# Nanobody substitutions against a DinB family protein

The target is a DinB family protein from Paenibacillus albiflavus. Its site is largely helical, mixing hydrophobic residues with charged and polar ones, and also takes in loop residues.

Target sequence: MNSQGRDRMNSTLQSYHNWIDYLDQLREVDQAIWLKPIAEGKWSVAAIVAHIMWWDRYFLEIRLEGMIKGEQLPRSQVDAQAMNQAAEQYAHSGIAKDTLIDEAKQQRLGLIQYLTDVQLNTQFHIGERTMTICDYIIGQCEHDTHHMDQIQQFLVQTTNSH

The binder is a 122-residue nanobody, numbered sequentially along the chain rather than by an antibody scheme.

Starting sequence: QVQLVESGGGSVQAGGSLRLSCAASGSIFSLYSMGWYRQAPGKQRELVAAIFPNPGFLYADFVKGRFTISRDNAKNTVYLQMNSLKPEDTAVYYCKAVYLKIGENVTVYRYWGQGTQVTVSS

Predicted starting complex, target first:
Amino acid sequence: MNSQGRDRMNSTLQSYHNWIDYLDQLREVDQAIWLKPIAEGKWSVAAIVAHIMWWDRYFLEIRLEGMIKGEQLPRSQVDAQAMNQAAEQYAHSGIAKDTLIDEAKQQRLGLIQYLTDVQLNTQFHIGERTMTICDYIIGQCEHDTHHMDQIQQFLVQTTNSH
Amino acid sequence: QVQLVESGGGSVQAGGSLRLSCAASGSIFSLYSMGWYRQAPGKQRELVAAIFPNPGFLYADFVKGRFTISRDNAKNTVYLQMNSLKPEDTAVYYCKAVYLKIGENVTVYRYWGQGTQVTVSS
Repeated sequence: MNSQGRDRMNSTLQSYHNWIDYLDQLREVDQAIWLKPIAEGKWSVAAIVAHIMWWDRYFLEIRLEGMIKGEQLPRSQVDAQAMNQAAEQYAHSGIAKDTLIDEAKQQRLGLIQYLTDVQLNTQFHIGERTMTICDYIIGQCEHDTHHMDQIQQFLVQTTNSH
Repeated sequence: QVQLVESGGGSVQAGGSLRLSCAASGSIFSLYSMGWYRQAPGKQRELVAAIFPNPGFLYADFVKGRFTISRDNAKNTVYLQMNSLKPEDTAVYYCKAVYLKIGENVTVYRYWGQGTQVTVSS
């Protein structure tokens, strides 16, 4: 691996860690706001946290082994709607905010620690596409950023309300 | 060391139902993620459903509401209720357990059962 590839991989894992730092900031969110939908028909902050946690667990436990082996993986594998509904139900189950945040942090930290020993330039196949593990992580970081932006916009609007 | 023993497979006509069971040996079953995979002849093993310790669950896209995964931690058993079975569901179904040992290092332990045959006639 050349120095440009190493620099990209280091930057990618740092971006993956940004979610953990953001989760610590969310500890200060008021409980009523934590469970409030961010917009009509949308998830709460709590549900978004659970959603990312379940997809992290899916990546580590179900997808990653095949990716490391360079396998052909199916393009359409999971019923995302059903999984997201389960995450929302868990987030609204009465679980304490700090407990859910701790669980989400532990899941992402464990995933990052596991990935430090993985060759991230390893290629695998999803449907007709060829990707590296690094490419997949970049996509997950973009997904994280999307959700962090949604949450931040909601929190700014809510704290500015009378 | 974990051993997994599947049961409940068999033959059924299209539209029928089967309930698969997977009994796990060993301790601390409530900490395992449990899953069902299937493999038809000449095909790759594919995920059917999984259930996590902090009760999240997921299904393969092809399940389309026909299957339900559940667990009974008191019995160290995971189940797959399979309804509205189709000939394309014919496969060997495997139980999988995953244990995440979190310490200074993260170790992922993966255990497989021997499989149970499901055959769906048209």

All structures and binding effects here are computed, not measured. Each mutant is compared with its parent, the best design so far, and substitutions always refer to the binder.

## CDR2 and CDR3 against the helices

Problem: Is predicted binding impaired by P55T, F57P and I102F together?

Solution: Yes, it is impaired. Binder residue 55 trades target Y90 for W54, and residue 57 leaves target A86. The larger F102 keeps target Q106 and adds G110. Binder F52 also gains packing, but N54 loses its hydrogen bond to target E103. No one substitution can be blamed.

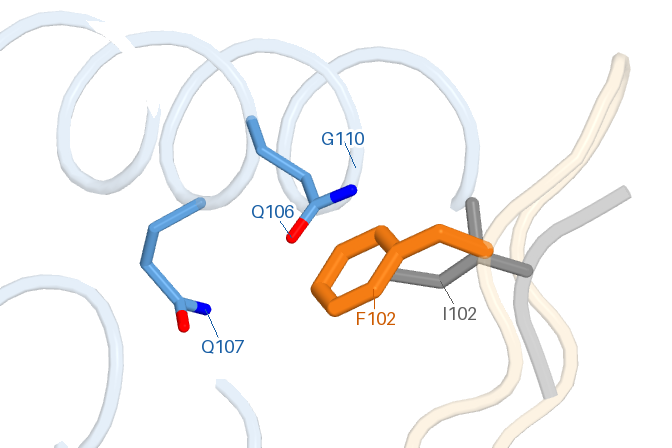
I102F near target Q106, Q107 and G110, with the old side chain gray, the new one orange and target residues blue. Throughout, dashed lines are the polar contacts of just the one model drawn; the discussion ignores those that don't recur across predictions.

Problem: Indicate whether F52L raises, lowers or preserves predicted binding.

Solution: It lowers it sharply. Leucine still touches target W54 and R57, but binder F57 loses target A86 and binder L58 loses target I62. The flat aromatic ring may support the surrounding CDR2 contacts in a way leucine cannot.

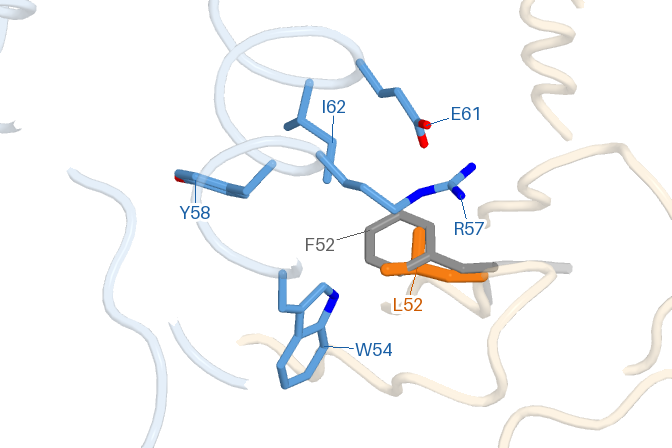
F52L beside target W54, R57, Y58, E61 and I62.

Problem: Label the F52E, N54Y, V106S mutant as a predicted gain, loss or neutral change.

Solution: A large loss. The parent's F52 packs against target W54 and R57, its N54 hydrogen-bonds to target R57 and E103, and its V106 rests on target G110 and Q113. The mutant cannot be placed reliably, so its contacts offer no explanation. Losing the ring at 52 plausibly contributes, given F52L.

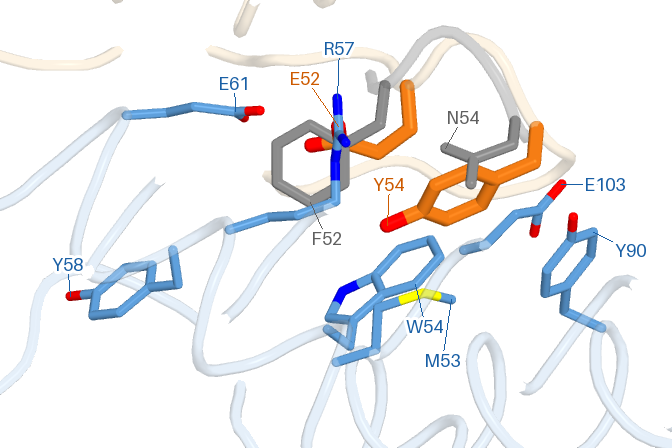
N54Y and F52E with target W54, R57, Y58, E61, Y90 and E103.

## Around target Y58, I62 and M83

Problem: Do L58A, L100V and R110D together impair predicted binding?

Solution: Yes, severely. Binder L58 lies against target Y58, I62 and M83, whereas alanine only grazes M83. V100 retains the packing on target L60 and E61. Binder R110 hydrogen-bonds to the backbone of those two residues and pairs with target E65; aspartate instead brings like charges together, although binder K96 gains a salt bridge to E65. Lost packing and repulsion are both plausible causes.

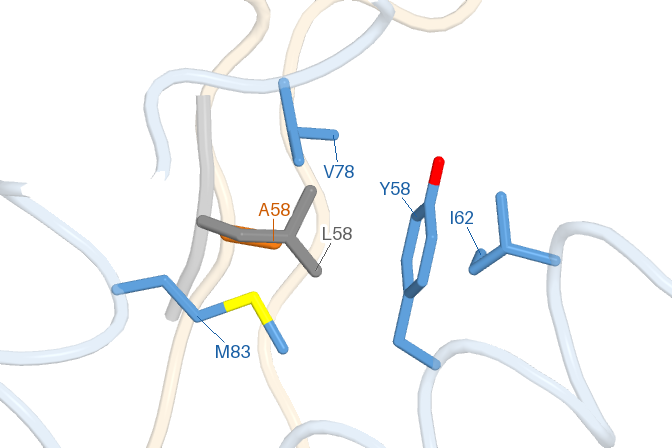
L58A among target Y58, I62, V78 and M83.

Problem: Is L58G expected to raise, lower or preserve binding?

Solution: It greatly lowers predicted binding. Glycine gives up the leucine's hydrophobic contacts and merely brushes target W54 and A86. Binder D61 also loses its hydrogen bonds to target S76 and the Q77 backbone. This isolated change suggests that L58 helps seat the neighbouring framework too.

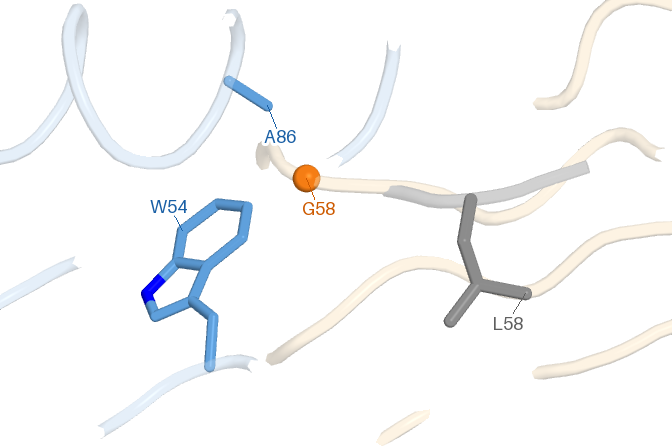
L58G near target W54 and A86, with the old binder superimposed on the new pose.

Problem: Classify S33N with L58V as a predicted gain, loss or neutral change.

Solution: A large loss. Binder N33 keeps the serine's hydrogen bond to target E61 and adds packing there. V58 retains target Y58 and M83 but exchanges I62 for V78. Valine may be too short, consistent with alanine and glycine, though S33N could share the responsibility.

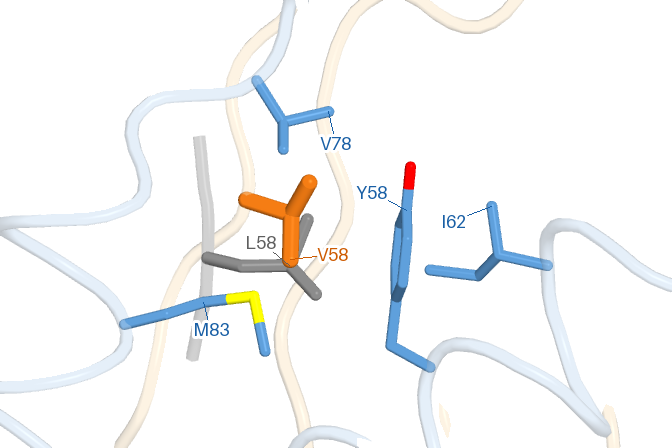
L58V among target Y58, I62, V78 and M83.

## Around target R57, E61 and E65

Problem: Is predicted binding impaired by N54D with R110Y?

Solution: Not at all; it is enhanced, and this mutant becomes the parent. Binder D54 replaces hydrogen bonds to target R57 and E103 with a salt bridge to R57, and packs on target W54 and Y90. Y110 gives up the arginine's salt bridge but keeps the hydrogen bond to the target L60 backbone and packs on E65 and Y114. Binder K96 now pairs with target E65 and bonds to the E61 backbone. Charge matching and aromatic packing may both help, despite some lost CDR2 contacts.

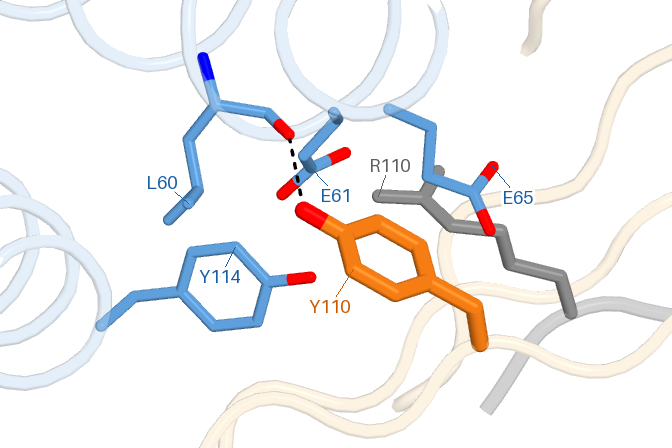
R110Y beside target L60, E61, E65 and Y114.

Problem: Indicate whether K96H with L100H raises, lowers or preserves modelled binding.

Solution: The pair lowers it sharply. Binder H96 offers target E65 only a hydrogen bond in place of the salt bridge, and loses the bond to the E61 backbone. Residue 100 shifts from target Q107 to pack on L60 and hydrogen-bond to E61, while binder I102 and V106 lose packing. Histidine, usually uncharged, probably complements this acidic patch less well than lysine, but the two effects are not separated.

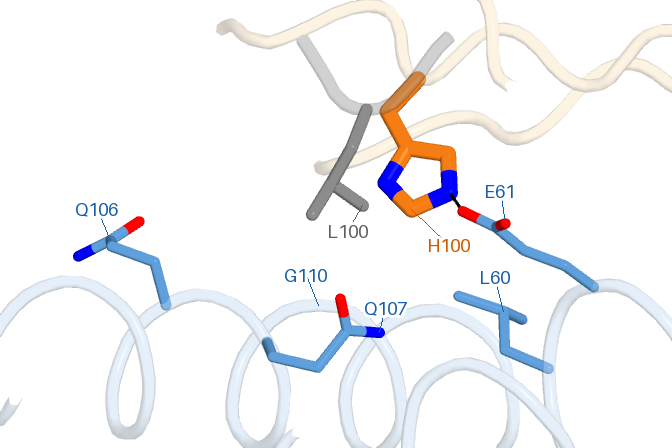
L100H with target L60, E61, Q106, Q107 and G110.

Problem: Label G56S as a predicted gain, loss or neutral change.

Solution: A gain, and it is carried forward. Glycine hardly reaches target W54, whereas serine packs against it and hydrogen-bonds to target R57. The small polar side chain appears to give that arginine another partner alongside binder D54.

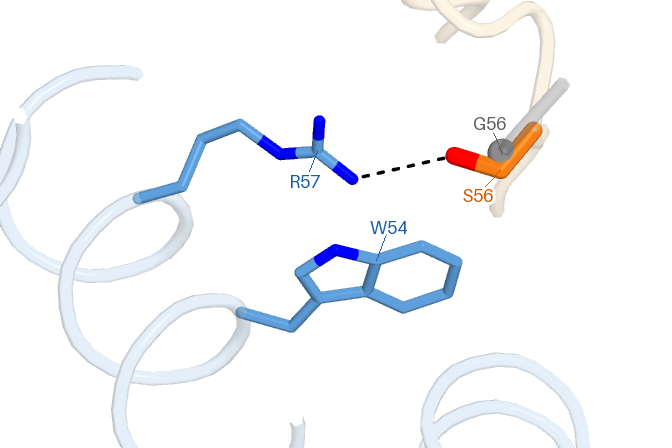
G56S beside target W54 and R57.

## The flanks of CDR2 and CDR3

Problem: Does Y59N impair predicted binding?

Solution: No, it is about the same, and the parent stays. Tyrosine only skims target V78 and D79, and asparagine only skims Q77 and V78. Neither side chain seems to contribute much.

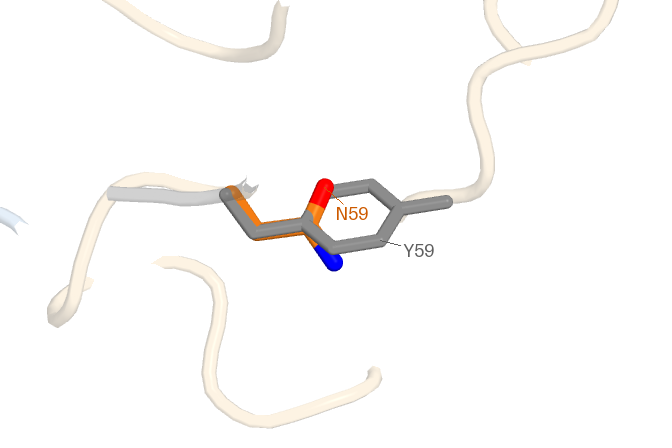
Y59N, with no target residue near enough to be drawn.

Problem: Is V108Y predicted to raise, lower or preserve binding?

Solution: It lowers it. Tyrosine keeps the valine's contact with target L60 and adds E61 and Y114, but binder N105 loses its hydrogen bond to target Q113. The bulky ring may displace CDR3, so broader contact need not mean a better fit.

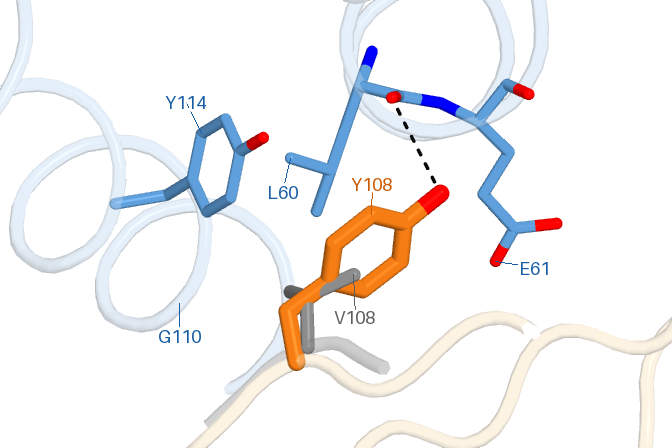
V108Y among target L60, E61, G110 and Y114.

Problem: Classify A50V as a predicted gain, loss or neutral change.

Solution: Neutral, so it is not kept. Valine packs against target I62, which alanine scarcely reaches. The bond from binder N105 to target Q113 disappears here too. The changes may cancel, or that bond may matter little.

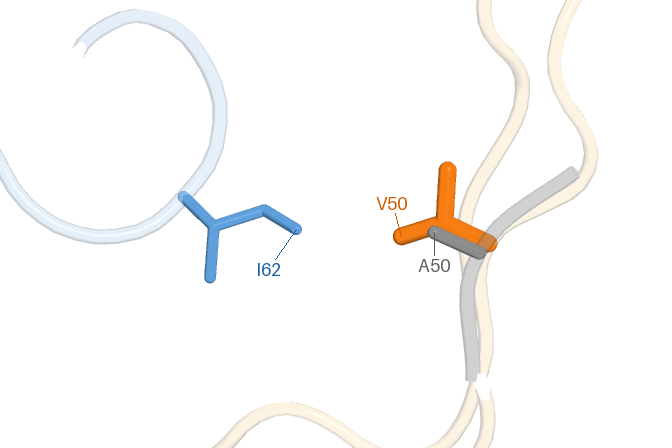
A50V beside target I62.

## CDR3 along target Q106 and Y114

Problem: Is predicted binding impaired by P55G, I102R and Y110M together?

Solution: No, it is enhanced, and all three enter the parent. Binder residue 55 has no stable target contact before or after. R102 keeps target Q106 and extends to E103, packing there without a salt bridge. M110 trades the tyrosine's backbone hydrogen bond and target E65 contact for packing on target L60, while keeping Y114. Binder Y37 gains a hydrogen bond to the target E61 backbone, and the G103 backbone gains one to target Q106, while bonds to target D79 and Q113 disappear. Flexible methionine may suit the hydrophobic patch, but its contribution is not isolated.

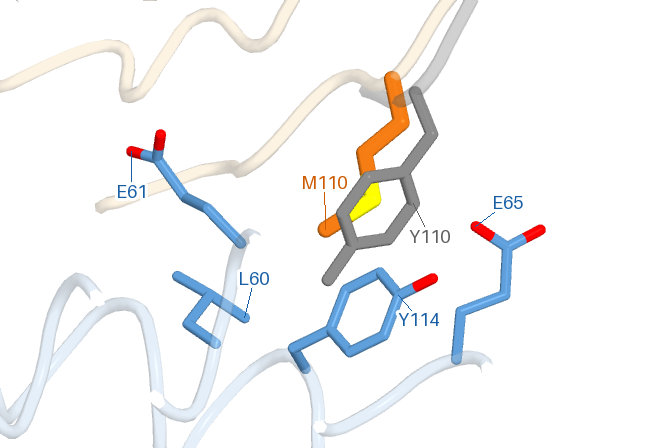
Y110M beside target L60, E61, E65 and Y114.

Problem: Indicate whether R102K raises, lowers or preserves predicted binding.

Solution: It preserves it, and the parent stays. Lysine keeps target Q106 but loses E103, while the binder V106 backbone regains a hydrogen bond to target Q113. The E103 contact appears dispensable.

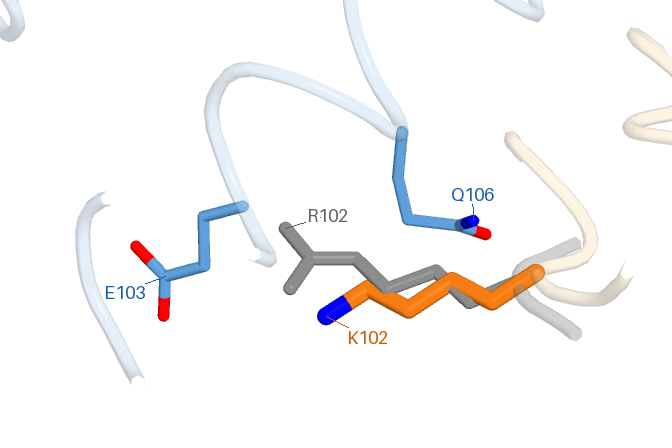
R102K near target E103 and Q106.

Problem: Label R102P as a predicted gain, loss or neutral change.

Solution: Neutral, so arginine remains. Proline leaves target E103 and only grazes Q106, while binder L100 shifts from target Q106 to L60. Neither charge nor length seems necessary at 102, suggesting that the earlier gain owes more to P55G, Y110M or both.

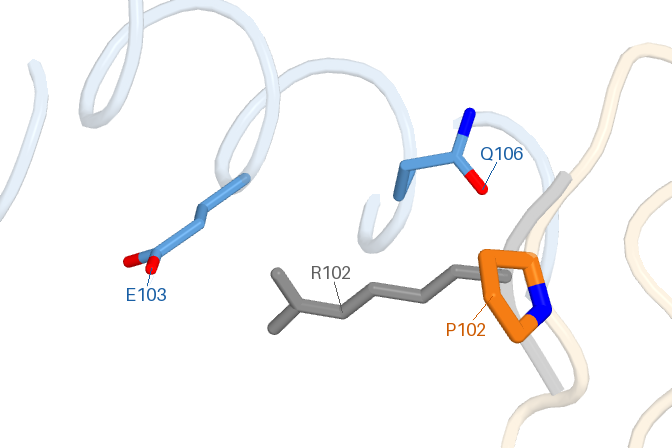
R102P near target E103 and Q106.

## The whole interface

The best design carries N54D, P55G, G56S, I102R and R110M. Its predicted binding is far better than the starting design's, and its interface is modelled with confidence.

Final sequence: QVQLVESGGGSVQAGGSLRLSCAASGSIFSLYSMGWYRQAPGKQRELVAAIFPDGSFLYADFVKGRFTISRDNAKNTVYLQMNSLKPEDTAVYYCKAVYLKRGENVTVYMYWGQGTQVTVSS

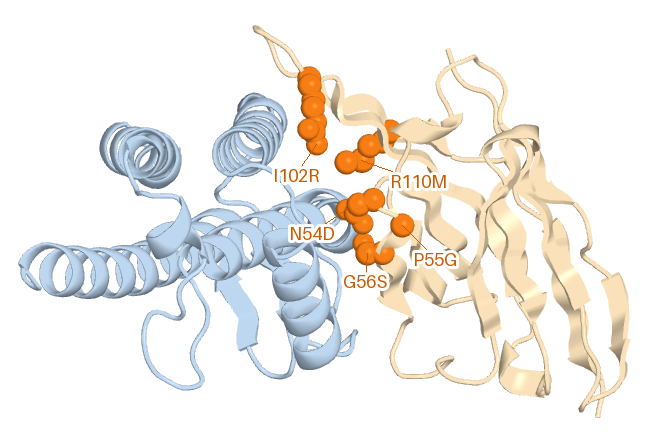
The final complex, with the target pale blue, the binder pale orange and side chains that differ from the start as orange spheres.

The predictions favor keeping the binder's aromatic F52 against target R57 and its full-length L58 against target Y58 and M83. They favor a small polar S56 bonding to target R57, the only gain traced to a single substitution. With less certainty, they favor an acidic D54 facing that arginine, a positive K96 facing target E65, and a hydrophobic M110 on target L60 and Y114. Binder S33 and D61 supply retained hydrogen bonds to target E61 and the S76–Q77 loop. Positions 50, 59 and 102 allow some variation.

The predictions argue against removing the ring at 52, shortening 58 or placing a bulky aromatic at 108. An acid at 110, close to target E65, and histidines at 96 and 100 are also disfavored, though these appear only in combinations.